Q: How does an antibody grip a largely helical site where acidic side chains, which need water or polar partners, lie beside greasy ones that favor burial? The target is a sequence from a Vibrio acyl-CoA synthetase, and the binder is an antibody Fv.

Target: MKKVILLASLVMSASVFASTNTMTSHTSVYTDAYASKQQAYDAAFNLMDEMKAMNSAELKTALPIHENNVITPSVKIEDMSVSIDEFARSPGNIEYKAVLDVGYQYKFRESGNS

Starting binder: VH: QVQLQQSGPRLVRPSQTLSLTCAISGDSIDSFGIRWNWIRQSPSRGLEWLGYTAYLRSFINDYAVSVKSRITVNPDTSRNQFTLQLNSVTPEDTALYYCARMTRTGGFQYWGQGTLVTVSS VL: QSALTQPASVSGSPGQSITISCTGTSSDVKDGDYVSWYQQHPDKAPKVLLYYKFRRASGVSSRFSGSKSGNTASLTISGLQAEDQADYHCSSLTSNSQRVFGGGTKLTVL

This is the structural model for those sequences.
């Protein structure tokens, strides 16, 4: 009776400590405002190139990650897309910002006791 | 138009700290992914990258191995500037110091005017 | 210690094409898209010519072009002009994210 209960407790404790999980998420990164759509697109594609050139440690810093125990080498970009927001702060003054939507993935370990 | 204006002392004594400032106009020190660098140049060693500060979601730094134990680059968001501190200088640190703005992929597109720093007693 | 090797000097006559080499390890040049090139006239700060994937900086003449083969990146200046007389520097990232420069090449226009 004692040995069976103790073994069951150890098995359950080990399984709680031994898992990794994958998170898939999205975030938006914005450019400055520009007078033309061409300028906004150019800025966004330069920003896209900058994001593609980041290593996993830089991406971990740059992207919203809320979990503890992140496996840094697992942080990666999955996709990116650009859209343009048109807006005006005063009549006749139309401006454009580009929005870079970044889809990313990372792995983290579930905490057993922390 | 991005402009970088340097300031700081021209003469520093051995064992002291070299401290230079780079003021930014036409851009923000916390612009996403922009690297704010210090580079020096001497006749014997050519151009040497020293390090940068950059903002992603927080400020990060990276430094050249040759000076990593002595260097600090600090951003100042309220003044839109960044500083170089190089501790325990020797005459080997005599050089023309530049600050420079770089995107990760865009090269050093904007340079300060340069500050010739002499380290001697 | 420079991780990138450039010839100390090169020369050419007006109208000719010249090439300046920049040789490093495979992680510095062969695998990297981060080779960049700078022109520096006397008493002036360097000016970027080419950057990431050999893109030309704004305002740089199409006479300036870049390429790489094996561990060597090259800057080619076609239609050489007197004002091209300057020092030329290459730069790249190492595998440890260290930015390094070549020793520089003095170009003389004859």
């Amino acid at each position: 009776m004692k040995k069976v209960i103790l073994l069951a407790s150890l098995v359950m404790s080990a399984s709680v400590f031994a898992s990794t999980n994958t998170m898939t998420s999205h975030t938006s990164v914005y450019t400055d405002a520009y007078a033309s759509k061409q300028q906004a697109y150019d800025a966004a594609f330069n920003l896209m190139d900058e994001m593609k050139a980041m290593n996993s440690a830089e991406l971990k810093t740059a992207l919203p990650i809320h979990e503890n125990n992140v496996i840094t080498p697992s942080v990666k970009i999955e996709d990116m897309s650009v859209s343009i927001d048109e807006f005006a702060r005063s009549p006749g003054n139309i401006e454009y910002k580009a929005v870079l939507d970044v889809g990313y993935q990372y792995k983290f370990r579930e905490s057993g006791n922390s | 138009q991005v402009q970088l204006q340097q300031s700081g002392p021209r003469l520093v004594r051995p064992s002291q700290t070299l401290s230079l400032t780079c003021a930014i106009s036409g851009d923000s020190i916390d612009s996403f992914g922009i690297r704010w660098n210090w580079i020096r140049q001497s006749p014997s060693r050519g151009l040497e990258w020293l390090g940068y500060t950059a903002y992603l979601r927080s400020f990060i730094n990276d430094y050249a191995v040759s000076v990593k134990s002595r260097i600090t680059v600090n951003p100042d968001t309220s003044r839109n500037q960044f500083t170089l501190q190089l501790n325990s200088v020797t005459p080997e640190d005599t050089a023309l110091y530049y600050c420079a703005r770089m995107t990760r992929t865009g090269g050093f597109q904007y340079w300060g005017q340069g500050t010739l720093v002499t380290v001697s007693s | 210690q420079s991780a990138l090797t450039q010839p100390a000097s090169v020369s050419g006559s007006p109208g000719q094409s010249i090439t300046i080499s920049c040789t490093g390890t495979s992680s510095d040049v062969k695998d990297g898209d981060y080779v960049s090139w700078y022109q520096q006239h006397p008493d002036k700060a360097p000016k970027v010519l080419l950057y990431y994937k050999f893109r030309r900086a704004s305002g740089v003449s199409s006479r300036f072009s870049g390429s790489k083969s094996g561990n060597t990146a090259s800057l080619t200046i076609s239609g050489l002009q007197a004002e091209d007389q300057a020092d030329y520097h290459c730069s790249s990232l190492t595998s440890n994210s260290q930015r390094v420069f070549g020793g520089g090449t003095k170009l003389t226009v004859l």

A: It has to match both kinds of chemistry in a small space. The structures and outcomes here all come from computation, with no assay behind them. HC and LC mark the binder's heavy and light chains, and numbering runs sequentially along each chain.

At the start, HC Phe32 lies against target Val29, Leu47, Met51, Met54 and Ala62. HC Thr103 and Thr105 hydrogen-bond to target Glu50, while HC Arg35 and Arg104 form salt bridges with target Glu58.

Q: If the HC I60F variant were built, would it bind better than the starting design?

A: Probably not; it is predicted to fall far short. HC Ile60, in CDR-H2, only grazes target Thr61, and with phenylalanine the binder has no reliable placement. The larger, rigid ring may be hard to accommodate in this sequence.

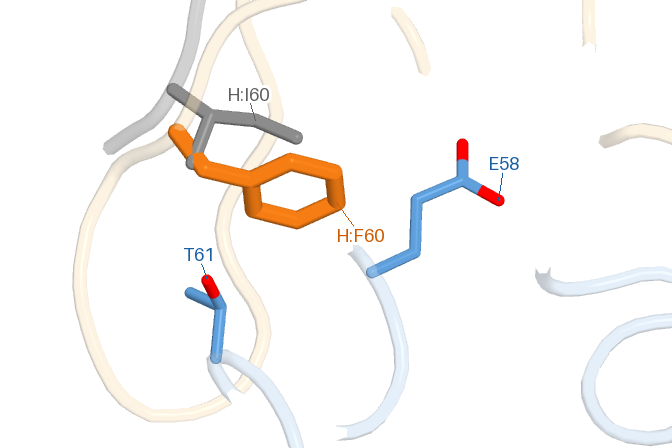
HC I60F, with the old side chain in gray, the new one in orange, and target Glu58 and Thr61 in blue. Only one of the repeated predictions is pictured each time, with dashes for its possible hydrogen bonds; the discussion ignores those that don't recur across predictions.

Q: True or false: HC F59W makes a weaker binder.

A: False; predicted binding barely shifts. Neither ring at this CDR-H2 position keeps steady contact with the target, which may explain the tolerance. HC Tyr52 gains a hydrogen bond to target Glu58 without evident benefit, and the starting design remains the parent sequence.

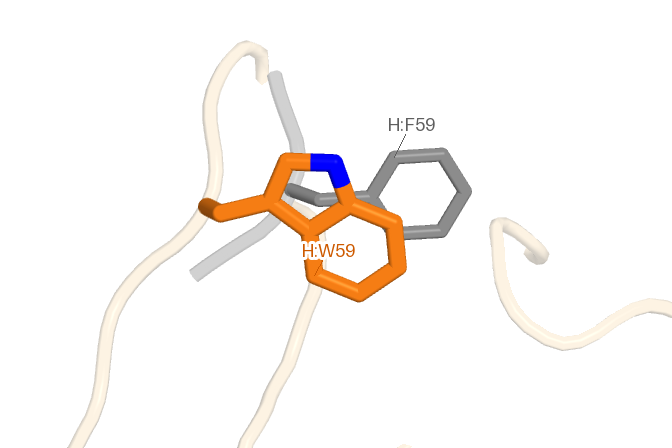
HC F59W, with no target residue near enough to be drawn.

Q: In the model, does HC G33V tighten or loosen the complex?

A: It tightens the modelled complex. HC Gly33, in CDR-H1, has no steady target contact, whereas valine reaches target Leu47, Glu50 and Met54. HC Phe32 loses target Met54, and HC Arg104 loses its hydrogen bond to the backbone of target Ala53, but covering greasy surface with a compact side chain seems to outweigh that. This variant becomes the parent sequence.

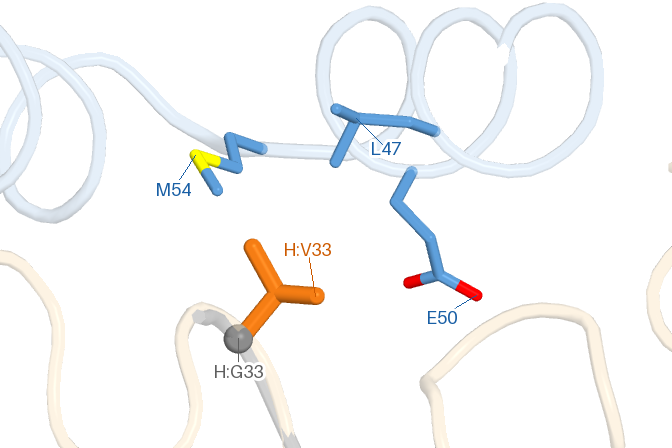
HC G33V with target Leu47, Glu50 and Met54.

Q: With that valine in place, does HC I60F weaken or strengthen binding?

A: It weakens predicted binding greatly. HC Ile60 now rests against target Thr61, while phenylalanine meets target Glu58 instead, and HC Val33 loses target Leu47. The ring may disturb how the neighboring loop sits.

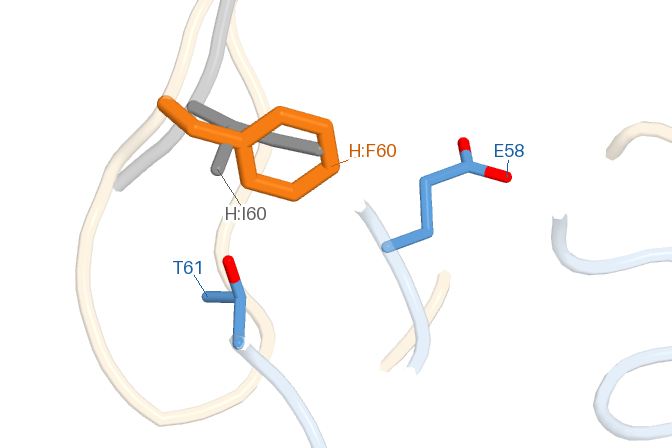
HC I60F with target Glu58 and Thr61.

Q: After HC R57F, does binding go down?

A: Yes, predicted binding drops sharply. HC Arg57, in CDR-H2, lies along target Ala62, Leu63 and Pro64. Phenylalanine leaves Ala62 and extends to target Thr27, Ser28, Val29 and Met51, and the whole binder shifts. Despite gains elsewhere, HC Phe32 loses target Ala62, HC Val33 loses target Leu47, and HC Leu56 loses target Glu58. The new contacts apparently come at the cost of the overall fit.

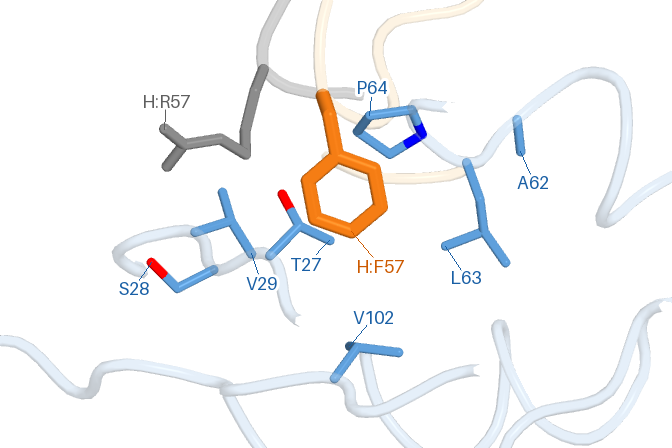
HC R57F, with the old binder overlaid on the new pose, near target Thr27, Ser28, Val29, Ala62, Leu63 and Pro64.

Q: Would HC F32Y + HC R57K beat the parent sequence?

A: Probably not; it is expected to bind far less well. In the parent sequence, HC Phe32 covers the greasy patch around target Leu47 and Met51, and HC Arg57 reaches target Pro64. The variant has no dependable pose. Burying a hydroxyl could be costly, as could losing arginine's flat guanidinium group, but the effects cannot be separated.

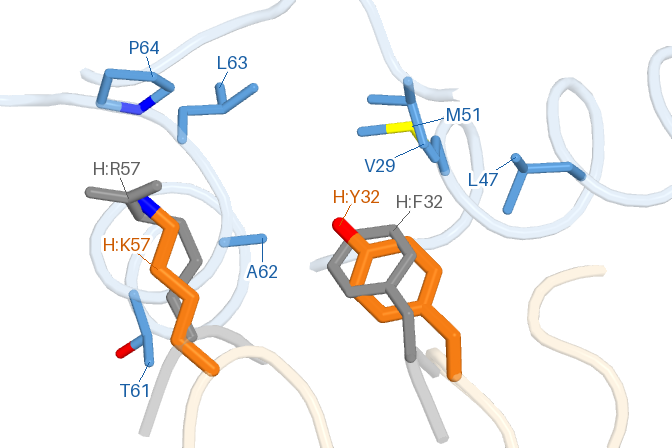
HC F32Y + HC R57K with target Val29, Leu47, Met51 and Thr61 through Pro64.

Q: True or false: HC L56Y + HC T103N weakens binding.

A: True; predicted binding becomes much weaker. HC Leu56, in CDR-H2, nestles against target Glu58, Thr61 and Ala62, sharing a backbone hydrogen bond with Ala62. HC Thr103, in CDR-H3, touches and hydrogen-bonds to target Glu50. The variant cannot be placed with confidence, and either tyrosine's bulk or asparagine's different geometry could be responsible.

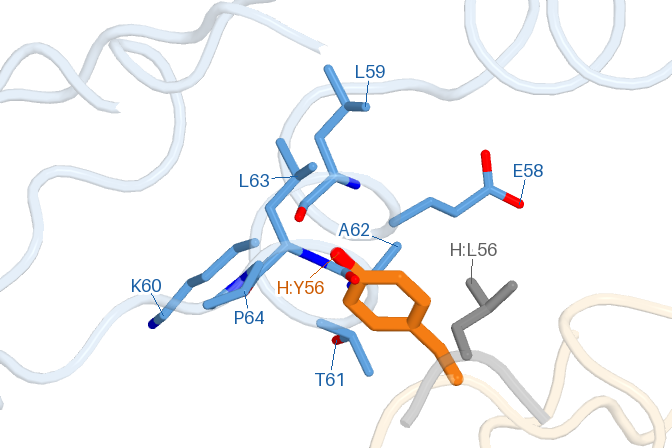
HC L56Y, overlaid on the earlier pose, with target Glu58 through Pro64.

Q: Does LC Y52Q tighten or loosen the modelled complex?

A: It loosens the modelled complex greatly. LC Tyr52, in CDR-L2, leans on target Asp49, and glutamine leaves the binding arrangement uncertain. A broad ring may give support that a flexible amide cannot, though this modest contact hardly explains so large a loss.

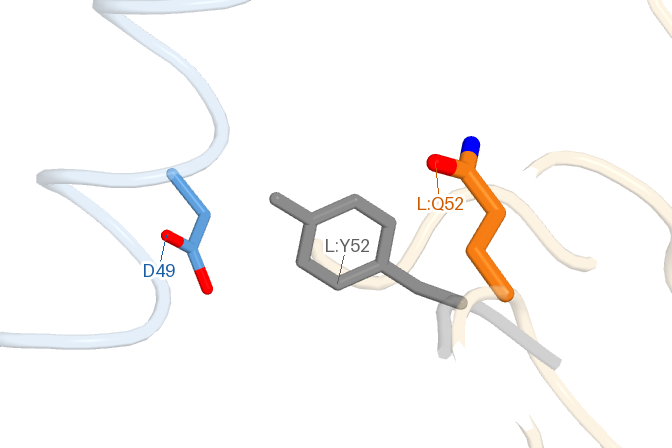
LC Y52Q, overlaid on the earlier pose, with target Asp49.

Q: Does HC L56W weaken or strengthen binding?

A: It weakens computed binding severely. Leucine's fit against target Glu58, Thr61 and Ala62 gives way to no trustworthy pose. Since the backbones here approach closely enough to hydrogen-bond, there is probably little room for an indole.

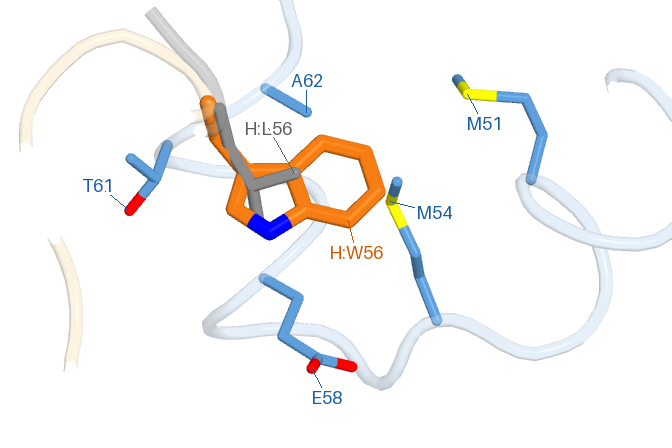
HC L56W, overlaid on the earlier pose, with target Met51, Met54, Glu58, Thr61 and Ala62.

Q: After HC T103K + LC Y34K, does binding go down?

A: Yes, it is predicted to fall a long way. HC Lys103 only brushes target Glu50, without threonine's hydrogen bond. In CDR-L1, LC Tyr34 rests on target Ala53, but lysine finds no steady partner. HC Val33 also loses target Leu47, although HC Arg104 regains its bond to the target Ala53 backbone. Neither lysine forms a salt bridge, so positive charge near an acidic surface seems insufficient by itself.

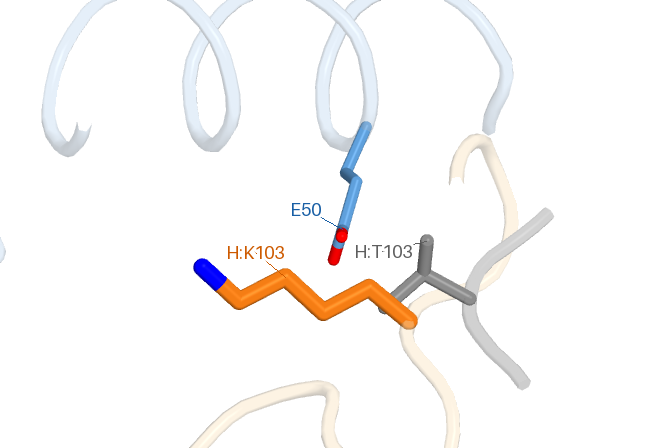
HC T103K with target Glu50.

Q: Would HC T103N alone bind better than the parent sequence?

A: Probably not; the prediction puts it far behind. Threonine's hold on target Glu50 is replaced by an unreliable pose, so this change is damaging even without HC L56Y. Asparagine can also donate hydrogen bonds, which suggests that threonine's reach and branched shape matter.

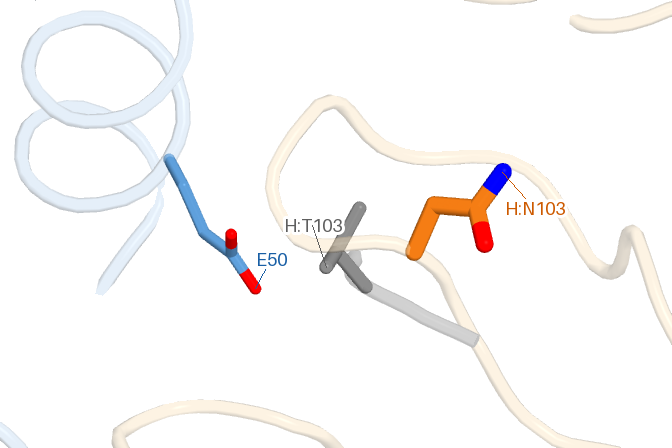
HC T103N with target Glu50.

Q: True or false: HC R104G + HC G106L makes a weaker binder.

A: True; it is predicted to be weaker. In CDR-H3, HC Gly104 keeps the backbone hydrogen bond to target Glu50 but lacks arginine's contact with target Ala53 and salt bridge to target Glu58. HC Leu106 skims target Glu50 just as glycine does. Lost contacts, a floppier loop or leucine's bulk might contribute, and this pair cannot distinguish them.

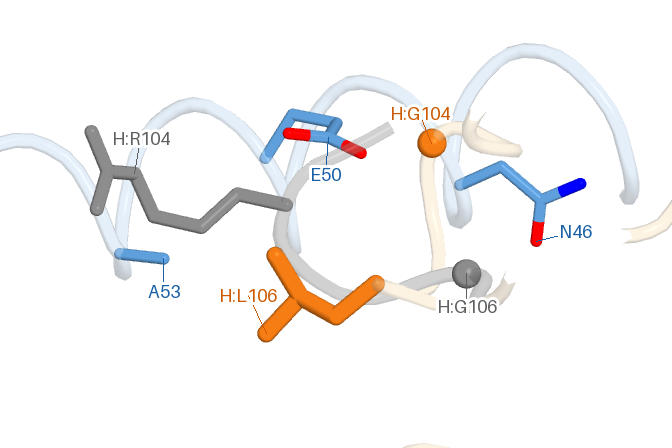
HC R104G + HC G106L, with the old binder overlaid on the new pose, near target Asn46, Glu50 and Ala53.

Q: In the model, does HC R57L + HC T105N tighten or loosen the complex?

A: It leaves the modelled complex much looser. HC Arg57 normally follows target Ala62 through Pro64. HC Thr105, in CDR-H3, touches target Asp49 and holds target Glu50 through both backbone and side chain. With these replaced, no convincing pose emerges, and neither change can be blamed alone.

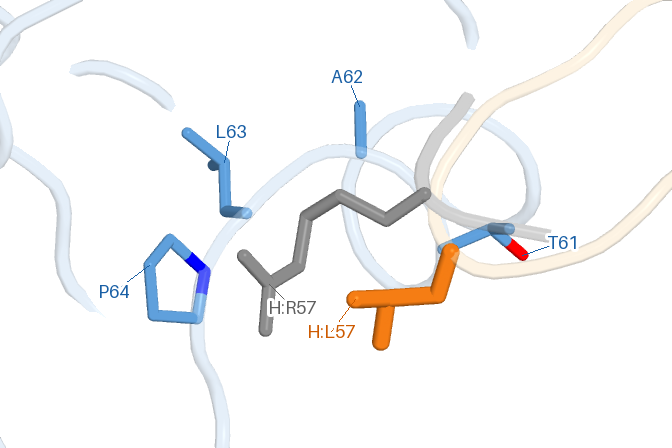
HC R57L, overlaid on the earlier pose, with target Thr61 through Pro64.

Q: Does HC R104A weaken or strengthen binding?

A: It strengthens predicted binding. Alanine gives up target Ala53 and the salt bridge to target Glu58 while keeping the backbone bond to target Glu50. Elsewhere, HC Ile60 gains target Glu58, LC Ser97 gains target Asn55, and HC Thr105 hydrogen-bonds to target Asn46, while HC Phe32, Val33 and Thr103 each lose some packing.

The salt bridge is evidently dispensable. Alanine may let nearby loops settle while keeping the backbone firmer than glycine would, though the glycine variant also carries HC G106L. HC R104A joins HC G33V in the parent sequence.

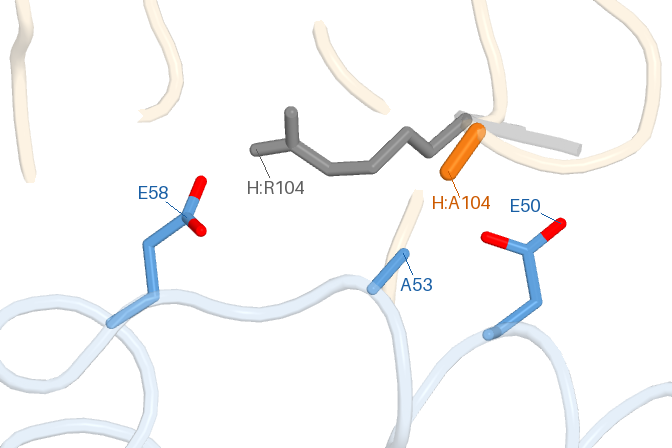
HC R104A with target Glu50, Ala53 and Glu58.

Q: After HC T105S, does binding go down?

A: Yes, predicted binding falls steeply. Serine keeps the hydrogen bonds to target Glu50, but loses the packing against target Asp49 and Glu50 and the bond to target Asn46. Threonine's methyl group probably fills space and helps orient the hydroxyl.

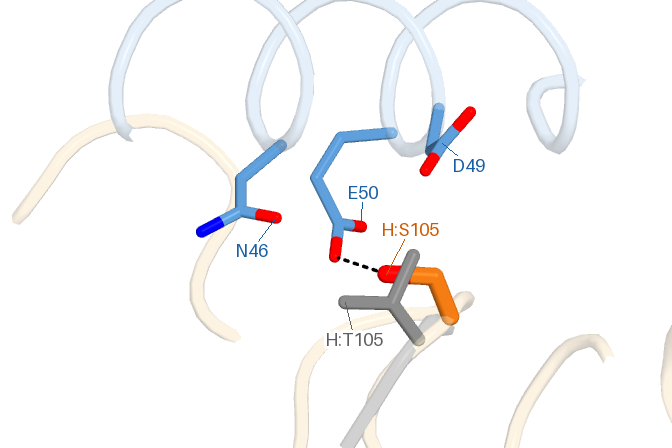
HC T105S with target Asn46, Asp49 and Glu50.

Q: If HC I60F + HC M102G were built, would it beat the parent sequence?

A: Most likely, yes; it is predicted to bind better. HC Ile60 now touches target Ala57 and Glu58, and phenylalanine adds target Thr61. Neither methionine nor glycine at HC position 102, in CDR-H3, steadily contacts the target. HC Phe32, Val33 and Thr103 recover their packing on target Val29, Leu47 and Glu50, respectively, while HC Thr105 loses its bond to target Asn46.

Because HC I60F alone fares badly in earlier parent sequences, context appears decisive. HC R104A or HC M102G may make room for the ring, or HC M102G may bring the gain itself. Both new changes are carried forward.

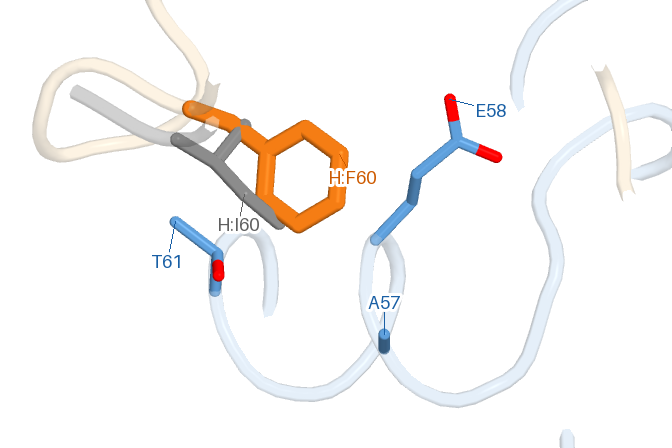
HC I60F with target Ala57, Glu58 and Thr61.

Q: True or false: HC L56Q weakens binding.

A: True; computed binding is far weaker. Glutamine still touches target Thr61 and Ala62, but loses target Glu58, and its side chain takes over the hydrogen bond to the Ala62 backbone. HC Phe60 loses target Ala57 and Glu58, light-chain hydrogen bonds rearrange, and HC Asp62 comes near the like-charged target Glu58. Together with the tryptophan result, this suggests that the position needs both moderate size and nonpolar character.

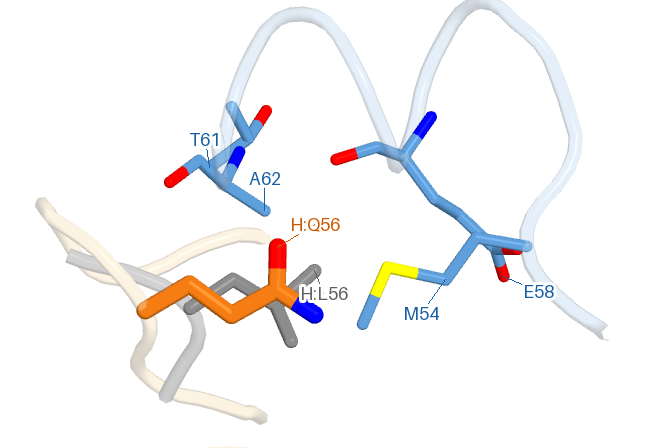
HC L56Q with target Met54, Glu58, Thr61 and Ala62.

Q: Which variant ranks highest overall?

A: The one with HC G33V + HC I60F + HC M102G + HC R104A. It is predicted to bind far better than the start, with a confidently modelled interface.

Its sequence: VH: QVQLQQSGPRLVRPSQTLSLTCAISGDSIDSFVIRWNWIRQSPSRGLEWLGYTAYLRSFFNDYAVSVKSRITVNPDTSRNQFTLQLNSVTPEDTALYYCARGTATGGFQYWGQGTLVTVSS VL: QSALTQPASVSGSPGQSITISCTGTSSDVKDGDYVSWYQQHPDKAPKVLLYYKFRRASGVSSRFSGSKSGNTASLTISGLQAEDQADYHCSSLTSNSQRVFGGGTKLTVL

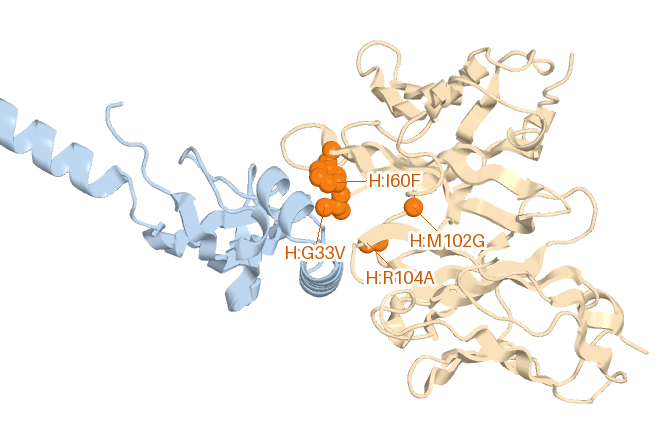
The final complex, with the target in pale blue, the binder in pale orange, and side chains that differ from the start as orange spheres.

Q: What does this target want from a binder?

A: The predictions favor well-fitted nonpolar side chains: HC Phe32 and Val33 over the patch formed by target Val29, Leu47 and Met51, and HC Leu56 against target Glu58, Thr61 and Ala62. They also favor the long HC Arg57 beside target Leu63 and Pro64, and the rings of LC Tyr34 and Tyr52 on target Ala53 and Asp49.

For the glutamates, they favor precisely placed polar partners. Target Glu50 takes the hydroxyls of HC Thr103 and Thr105, with a small alanine between them bonding through its backbone. Target Glu58 pairs with HC Arg35, HC Tyr52 and LC Ser97.

They disfavor bulky or polar replacements for HC Leu56, phenylalanine for HC Arg57, glutamine for LC Tyr52, and even similar polar substitutes for the two threonines. Extra positive charge shows no predicted benefit in these variants, and HC Phe60 is favored only in the company of HC Gly102 and Ala104.